Antibody Fv design against a Priestia megaterium GGDEF domain-containing protein

The target is a GGDEF domain-containing protein from Priestia megaterium.

Target sequence: MEKLQLELLRAKTNNTSFLLCFIDINSLKLVNDQYGHKEGDWLINTIVESISGYISKDDTLFRYGGDEFLLIAPEQTEEYVQELWQNINEQLEDKKKEFNKPYALSASYGFIICAPSDDTNLDTLIQKADAAMYNQKHTRVSSAFK

Starting Fv, with heavy and light chains each numbered sequentially: VH: EVQLEQSGAELMKPGASVKISCKATGYKFTYYDMEWIKQRPGHSLEWIGEITTRNGETYYNEKVKGKVTFTADASSNTAYMQLSSLTSEDSAVYYCARSVNGFDYWGQGTTLTVSS VL: DIELTQSPATLSVTPGDSVSLSCRASQSVGVSLHWYQQKSHESPRLLIKYVDMLESGIPSRFSGSGSGTDFTLSINSVETEDFGVYFCQQAYDYPLTFGGGTKLDIK

Predicted complex (target, then binder):
């Protein structure tokens, strides 16, 4: 939370935009329940490592909740997010095959691009990014246990 | 520059089928869902459904179940909507729209007239 | 289905007036509420996303407010190019639904 507030202040001070992406690891509860918390921790770490491998050095990824993460990307565009998640999803599909996991490795995401003139209320910005993720999430077919 | 170009106006008889196209340019077609919207003269906008252009998965408004079929061809960057068993209630303007955070780009609309 | 009720159905104003258009949802939609403008013989255009985030290229005289079930689109100092129909749309749950629209008309 304090890191997000600092990035908001930095964007205002520099009169720059930033991208806020809300991320939820799919089916973590089911993986924990069926395969145990060690498998669940592996799932989290694997997805986090994949995200960290593709984001810019200026980007900040941090844990917001149990299976929820926030990505802050200064001055990044919609195309950045779309390309980022294309790359992550491809790597996660490869890792599922490599480690022969019985569950899918996937995350849901939603994002907004915050202009310097936009509302600086932190909770409202997170709520909008979460709403963007929720709208995408209910169009997906879960394959976590295949 | 994002653009959605729809096929031209259609005049059809009751009971026929029609296929409306929506060609996308200026962006990566498989990165965004495609929405379809109906507007009858003097009426509001009615959401028909959506297609996930990456994998072809569809979601239809229950009101149009069995009437409408969506497809997408990533090689030509084109989405399609087929309407079957046409009636006068199907006379409307049909829009395609790209979806990410709201429907940010719309096609020009395709007017369908079903005349007995 | 989530029903969106827009009021008034028609609003007659003189250029330079400021107006507010109402959209009420039958259940909470959180912040998943967008506004569109449709001018005569044109496709709809996205104005505002997520209640109050102005789409790129939309004049700053447009603004949005609200949350949950009650939402407002405001136009400060209406210009002649603003006449047309305004629709709200919820993106919270399937099926996605639009309001009935508010026609902004010249007095």
């Amino acid at each position: 939370m304090e890191k997000l507030q600092l990035e908001l202040l930095r964007a205002k001070t520099n009169n720059t935009s930033f991208l806020l992406c809300f991320i939820d690891i799919n089916s973590l509860k089911l993986v924990n329940d069926q395969y145990g918390h060690k498998e669940g921790d592996w799932l989290i770490n694997t997805i986090v490592e994949s995200i960290s491998g593709y984001i810019s050095k200026d980007d900040t990824l941090f844990r917001y909740g149990g299976d929820e993460f926030l990505l802050i990307a200064p001055e990044q565009t919609e195309e950045y997010v779309q390309e980022l998640w294309q790359n992550i999803n491809e790597q996660l599909e490869d890792k599922k095959k490599e480690f022969n996991k019985p569950y899918a490795l996937s995350a849901s995401y939603g994002f907004i691009i915050c202009a310097p003139s936009d509302d600086t209320n932190l909770d409202t910005l997170i709520q909008k990014a979460d709403a963007a993720m929720y709208n995408q999430k209910h169009t997906r077919v879960s394959s976590a246990f295949k | 520059e994002v653009q959605l170009e729809q096929s031209g106006a259609e005049l059809m008889k009751p009971g026929a089928s029609v296929k409306i196209s929506c060609k996308a340019t200026g962006y990566k077609f498989t990165y965004y869902d495609m929405e379809w919207i109906k507007q009858r003269p003097g009426h509001s906008l009615e959401w028909i459904g959506e297609i996930t252009t990456r994998n072809g998965e569809t979601y239809y408004n229950e009101k149009v179940k069995g009437k409408v079929t969506f497809t997408a061809d990533a090689s030509s960057n084109t989405a399609y909507m087929q309407l079957s068993s046409l009636t006068s209630e199907d006379s409307a303007v049909y829009y395609c729209a790209r979806s990410v955070n709201g429907f940010d780009y719309w096609g020009q609309g395709t007017t369908l007239t079903v005349s007995s | 289905d989530i029903e969106l009720t827009q009021s008034p159905a028609t609003l007659s104003v003189t250029p330079g007036d400021s107006v507010s258009l109402s959209c009420r949802a039958s259940q909470s939609v959180g912040v998943s509420l967008h506004w569109y403008q449709q001018k005569s013989h044109e496709s709809p255009r996205l104005l505002i996303k997520y209640v109050d985030m102005l789409e790129s290229g939309i004049p700053s005289r447009f603004s949005g407010s609200g949350s949950g079930t009650d939402f407002t689109l405001s136009i400060n100092s209406v210009e002649t190019e603003d006449f047309g129909v305004y629709f709200c749309q919820q993106a919270y749950d399937y099926p996605l639904t639009f309001g009935g629209g508010t026609k902004l008309d010249i007095k």

All structures and binding outcomes here are computed predictions, and none comes from an experiment.

Round 1 makes the swap heavy p.Thr52Ile. In silico, the variant's affinity improves over the starting design. Neither threonine nor isoleucine at this CDR-H2 position keeps a steady contact with the target. Elsewhere, light Asp52 is no longer close to the like-charged target Asp119, which might ease repulsion, but no direct contact explains the gain. The variant becomes the current lead.

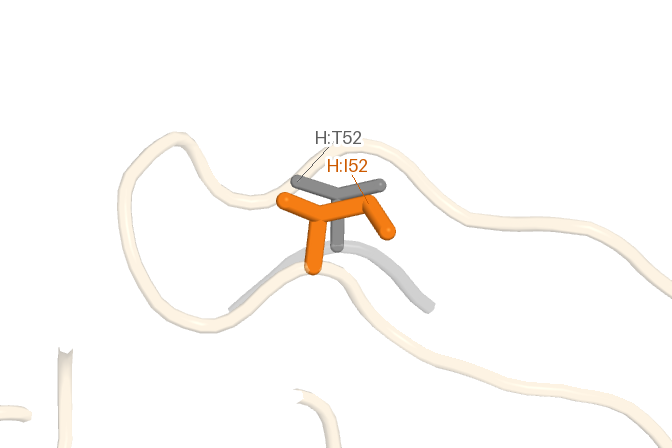
Heavy p.Thr52Ile, with the old side chain gray and the new one orange; target residues, blue in close-ups, are too distant to be drawn here. The close-ups each come from a single predicted structure, whose polar contacts are dashed; only those that persist from model to model count as bonds in the text.

Round 2 tries heavy p.Tyr32Thr/light p.Val31Tyr. The change is predicted to hurt binding badly. In the current lead, heavy Tyr32 in CDR-H1 hydrogen-bonds to target Glu78, and light Val31 in CDR-L1 rests against target Gln127 and Lys128. The variant cannot be placed reliably on the target, so its contacts are unknown. Threonine may be too short to reach the glutamate, or tyrosine too bulky for the valine's place. Neither swap is kept.

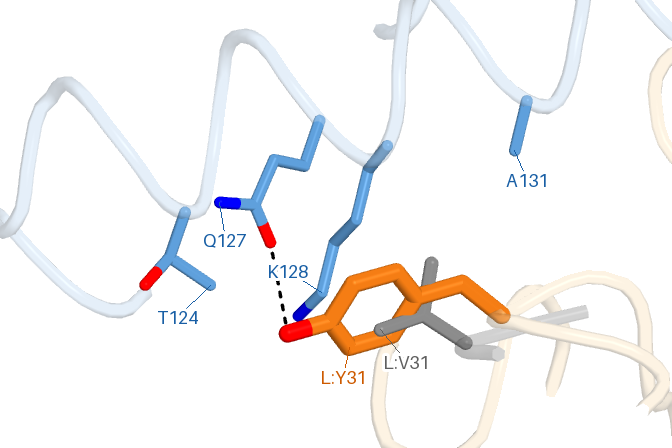
Light p.Val31Tyr beside target Thr124, Gln127, Lys128 and Ala131.

Round 3 brings in heavy p.Asn101Gln/light p.Tyr50Pro. Following these swaps, the target is expected to be bound far worse than by the current lead. Heavy Asn101 in CDR-H3 hydrogen-bonds to the backbone of target Phe111, while light Tyr50 in CDR-L2 lies across target Ile112, Lys128, Ala131 and Ala132. No dependable pose emerges for the variant. Glutamine's extra carbon could misplace the amide, and proline removes the aromatic ring while constraining the loop, so either could be responsible. The current lead stands.

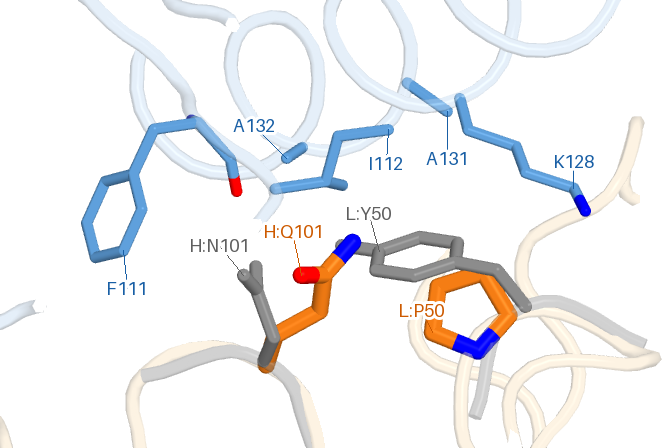
Heavy p.Asn101Gln/light p.Tyr50Pro laid onto the earlier pose, with target Phe111, Ile112, Lys128, Ala131 and Ala132.

Round 4 pairs heavy p.Arg54Leu/light p.Val31Ala. With these, computed binding comes out far weaker than for the current lead. Heavy Arg54 in CDR-H2 has no lasting target contact, whereas light Val31 meets target Gln127 and Lys128. Alanine would probably cover less of that helix, but the variant's placement is too uncertain to tell, and the loss of arginine may also matter. Both swaps are dropped.

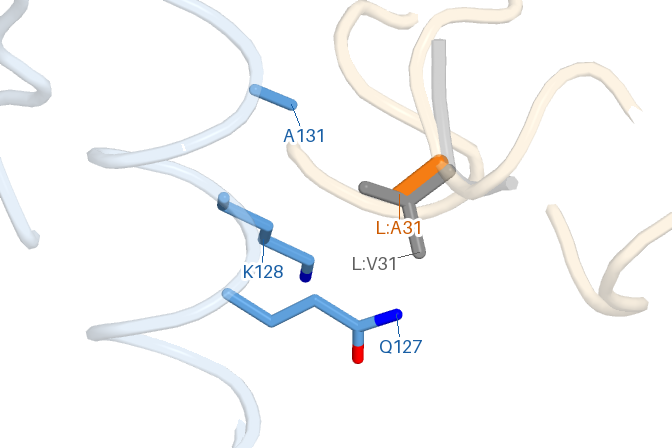
Light p.Val31Ala laid onto the earlier pose, near target Gln127, Lys128 and Ala131.

Round 5 tests heavy p.Asn101Pro/light p.Tyr50Thr. As I read the prediction, the pair is a large loss for binding. Proline has no side-chain amide to offer the backbone of target Phe111, and threonine seems too small to span the tyrosine's patch around target Ile112 and Lys128. These are inferences from the old contacts, since the variant has no trustworthy pose. The current lead is unchanged.

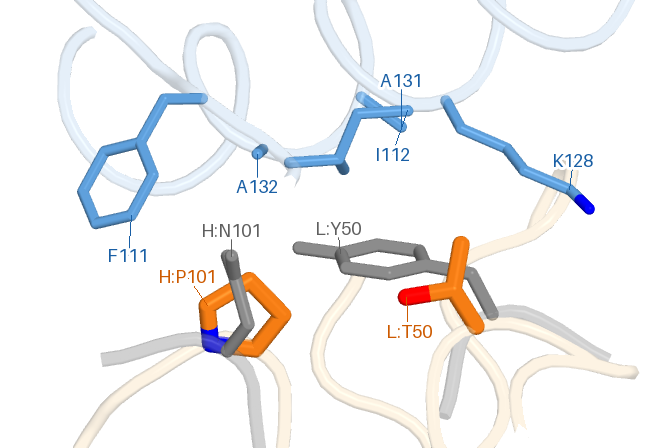
Heavy p.Asn101Pro/light p.Tyr50Thr laid onto the earlier pose, with target Phe111, Ile112, Lys128, Ala131 and Ala132.

Round 6 introduces heavy p.Asp33Asn/p.Val100Leu. For this binder, modelled association with the target is strongly favored over the current lead. Heavy position 33 in CDR-H1 has no steady contact before or after, and heavy Leu100 in CDR-H3 sits against target Phe111 as valine did. The pose shifts, and heavy Tyr31 gains contact with target Glu79. Light Asp52 also returns to the vicinity of target Asp119, so that pairing appears tolerable. Removing a negative charge may suit a loop facing an acidic helix, and leucine may fit the phenyl ring better, but the effects are not separated. Both swaps enter the current lead.

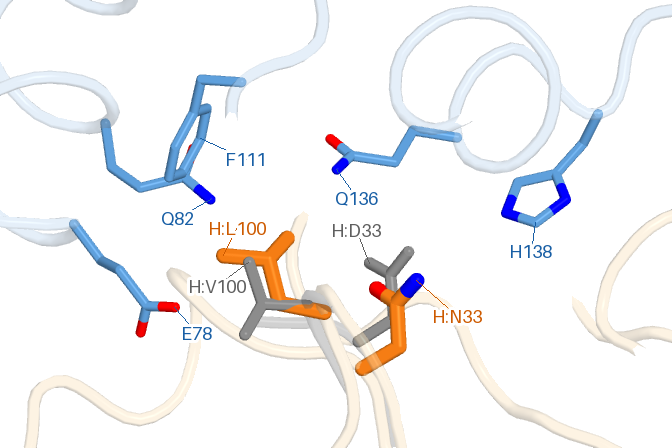
Heavy p.Asp33Asn/p.Val100Leu with target Glu78, Gln82, Phe111, Gln136 and His138.

Round 7 tries light p.Tyr50Ser/p.Tyr94Trp. In silico, affinity declines sharply relative to the current lead. Light Ser50 keeps target Lys128 but loses Ile112 and Ala132. In CDR-L3, light Trp94 retains target His138 and adds Phe145. The binder shifts, breaking the hydrogen bonds from heavy Tyr32 to target Glu79 and from heavy Asn101 to the target Phe111 backbone. Losing the ring at light 50 is a plausible cause, though tryptophan's bulk could contribute. Neither swap is kept.

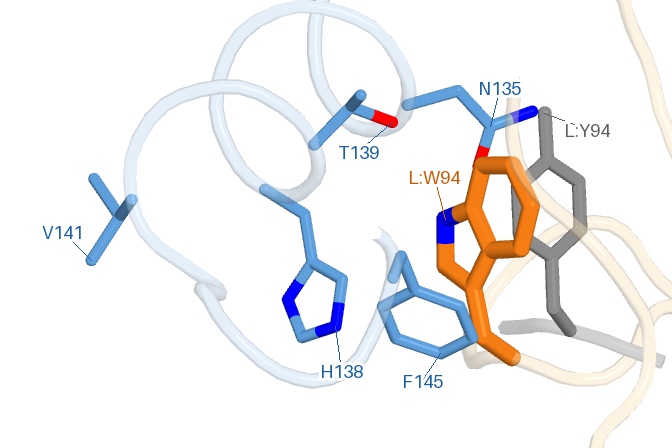
Light p.Tyr94Trp with target Asn135, His138, Thr139, Val141 and Phe145.

Round 8 makes light p.Tyr50Phe alone. The change is predicted to be roughly neutral for binding. Phenylalanine preserves the contacts with target Ile112, Lys128 and Ala132 and adds Ala131. As the pose adjusts, heavy Lys28 forms a salt bridge with target Glu83, without a clear net benefit. The tyrosine hydroxyl therefore looks dispensable when the ring remains. The current lead keeps tyrosine.

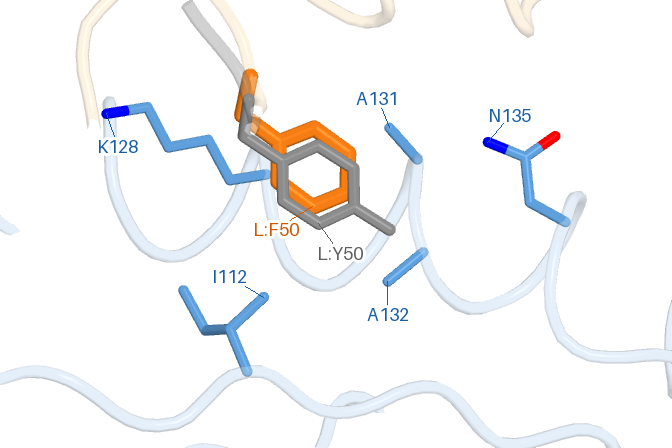
Light p.Tyr50Phe with target Ile112, Lys128, Ala131, Ala132 and Asn135.

Round 9 tests heavy p.Tyr59Phe/light p.Tyr94Leu. Following these swaps, the target is expected to be bound better than by the current lead. Both tyrosines previously lay against target His138. In the shifted pose, light Leu94 stays there, while heavy Phe59 in CDR-H2 lies along target Thr139, Ser142 and Ser143. The smaller, less polar pair may spread more comfortably along this helix, although neither swap can be credited alone. Both are carried forward.

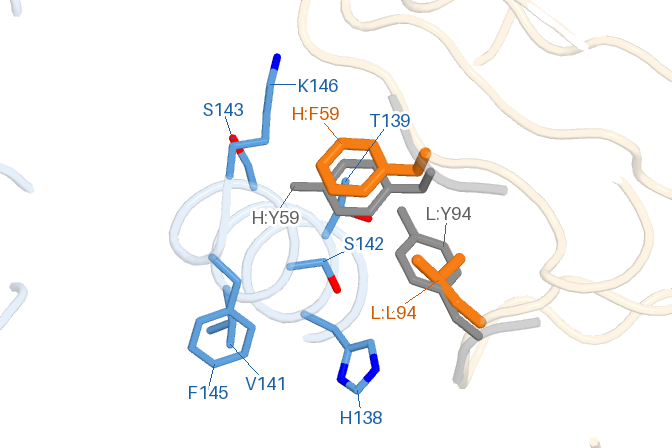
Heavy p.Tyr59Phe/light p.Tyr94Leu with target residues including His138, Thr139, Ser142 and Ser143.

Round 10 turns to light p.Ser32Gly. With this swap, modelled binding comes out weaker than for the current lead. Light Ser32 in CDR-L1 hydrogen-bonds to target Asn135, whereas glycine holds no steady contact. The backbone bond from light Ala91 to the same asparagine also disappears, suggesting that serine helps organize a small polar network. Serine stays.

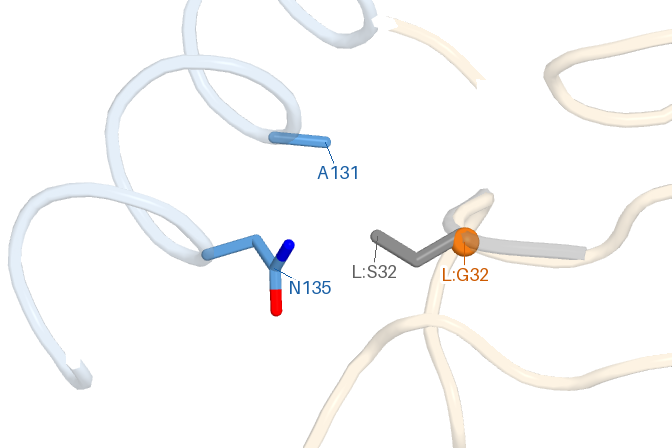
Light p.Ser32Gly beside target Ala131 and Asn135.

Round 11 combines heavy p.Tyr31Asp/light p.Tyr50His. I read this pair as a predicted loss for binding. Heavy Tyr31 in CDR-H1 covers target Glu79, Gln82 and Glu83, with a backbone hydrogen bond to Gln82. Aspartate keeps only packing against target Gln82 and brings negative charge toward an acidic surface. Light His50, smaller and more polar than tyrosine, holds only target Lys128. The pose moves, and new hydrogen bonds join heavy Tyr32 to target Gln82 and heavy Glu50 to target His138. These apparently do not offset the losses, which also include heavy Tyr32 with target Glu79, heavy Phe59 with target Thr139 and light Ala91 with target Asn135. The pair is dropped.

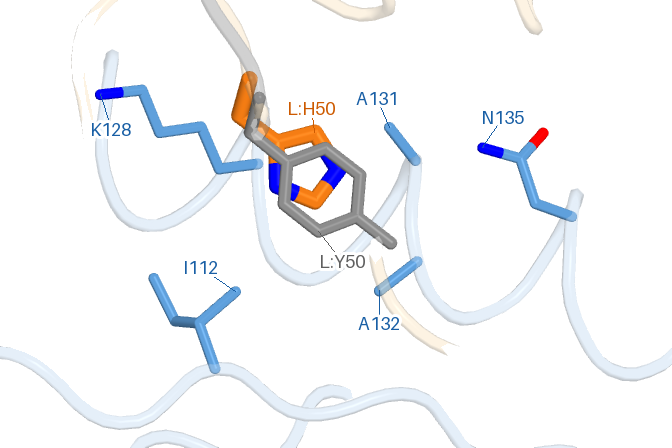
Light p.Tyr50His with target Ile112, Lys128, Ala131, Ala132 and Asn135.

Round 12 introduces heavy p.Arg54Gly/p.Leu100Val. For this binder, computed association is about on par with the current lead. Heavy Arg54 only grazes target Gln82, and glycine makes no steady contact. Heavy Val100 meets target Phe111 just as leucine does. This hints that heavy Asn33 mattered more in round 6, though the accompanying glycine prevents a clean comparison. The current lead retains arginine and leucine.

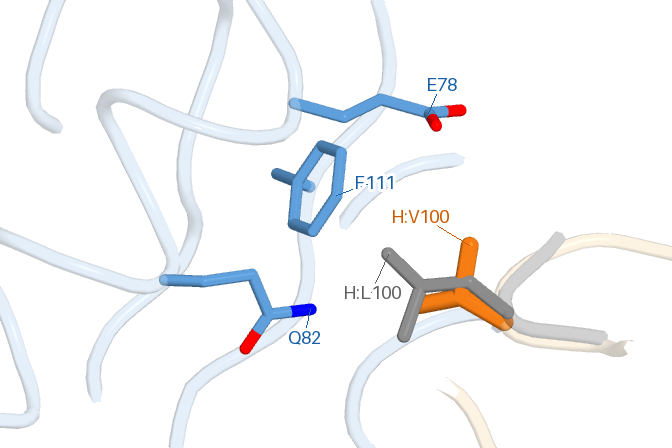
Heavy p.Leu100Val with target Glu78, Gln82 and Phe111.

Round 13 makes light p.Ser32Ile. In silico, affinity declines relative to the current lead. Isoleucine presses against target Ala131, Tyr134 and Asn135 but cannot supply serine's hydrogen bond. Light Ala91 again loses its bond to target Asn135, and light Val31 parts from target Lys128. Added nonpolar contact seems a poor substitute for the polar network, and the swap is not kept.

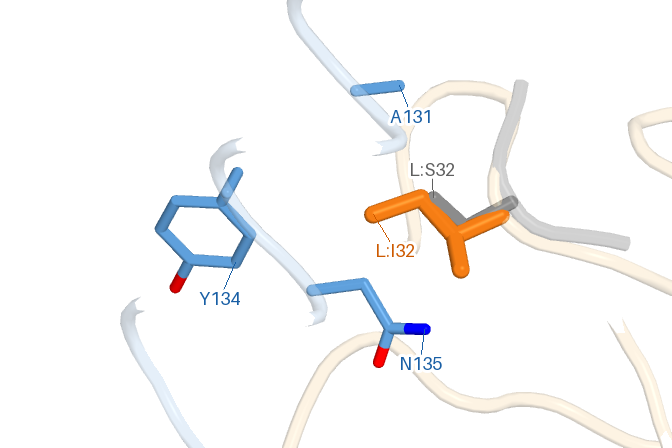
Light p.Ser32Ile beside target Ala131, Tyr134 and Asn135.

Round 14 tries heavy p.Tyr32Leu/light p.Tyr50Ala. The change is predicted to hurt binding severely. Heavy Tyr32 hydrogen-bonds to target Glu78 and Glu79, whereas leucine merely brushes target Glu78, Gln82 and Gln136. Light Ala50 reaches only target Lys128. In the altered pose, heavy Tyr31 gains target Gln86 but gives up Glu79, Glu83 and its backbone bond to Gln82, while heavy Glu50 engages target His138. Weakening both tyrosine sites at once probably explains the drop, with their shares unresolved. Neither swap is kept.

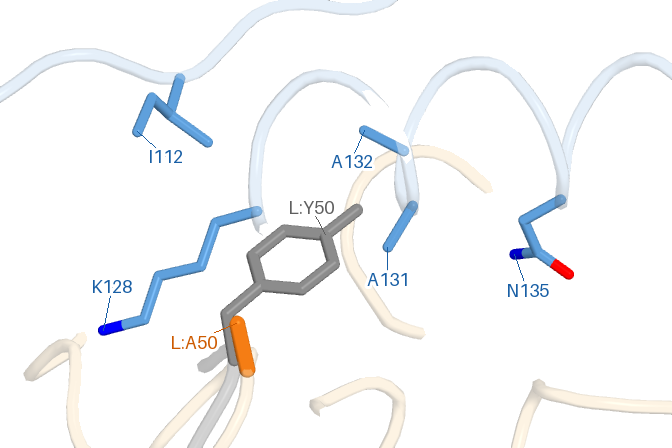
Light p.Tyr50Ala with target Ile112, Lys128, Ala131, Ala132 and Asn135.

The best design overall is the one from round 9, carrying heavy p.Asp33Asn/p.Thr52Ile/p.Tyr59Phe/p.Val100Leu and light p.Tyr94Leu. It is predicted to bind far better than the starting design, and its interface is modelled with confidence.

Final sequence: VH: EVQLEQSGAELMKPGASVKISCKATGYKFTYYNMEWIKQRPGHSLEWIGEIITRNGETFYNEKVKGKVTFTADASSNTAYMQLSSLTSEDSAVYYCARSLNGFDYWGQGTTLTVSS VL: DIELTQSPATLSVTPGDSVSLSCRASQSVGVSLHWYQQKSHESPRLLIKYVDMLESGIPSRFSGSGSGTDFTLSINSVETEDFGVYFCQQAYDLPLTFGGGTKLDIK

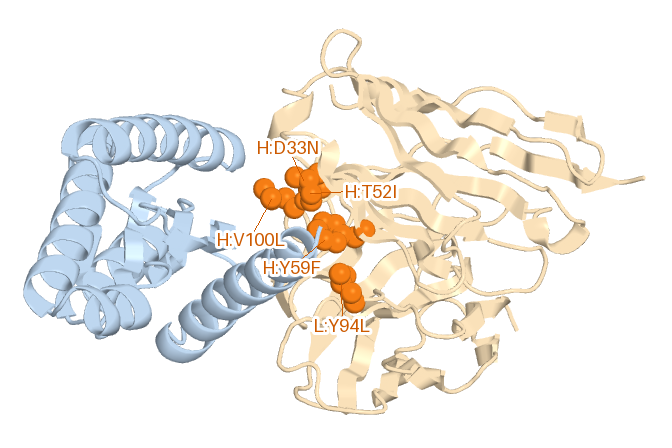
The whole final complex, with the target pale blue, the binder pale orange and side chains that differ from the start as orange spheres.

For this target, the predictions favor tyrosine or phenylalanine at light 50, covering target Ile112, Lys128 and Ala132. They also favor a small hydrogen-bonding serine at light 32, which shares target Asn135 with the light Ala91 backbone. On evidence from paired swaps, they support tyrosines at heavy 31 and 32 along the acidic helix from target Glu78 to Glu83, heavy Asn101 at the target Phe111 backbone, and light Val31 against target Gln127 and Lys128. Either leucine or valine appears to serve at heavy 100. Heavy Phe59 and light Leu94 are favored together along target His138 to Ser143, while heavy Ile52 and possibly the uncharged heavy Asn33 help without steady contacts.

The predictions argue against trading the light Ser32 hydrogen bond for flexibility or nonpolar bulk. Less certainly, because these swaps always had partners, they disfavor smaller residues than phenylalanine at light 50, an acid at heavy 31, loss of the heavy Tyr32 phenol, and replacement of heavy Asn101 or light Val31.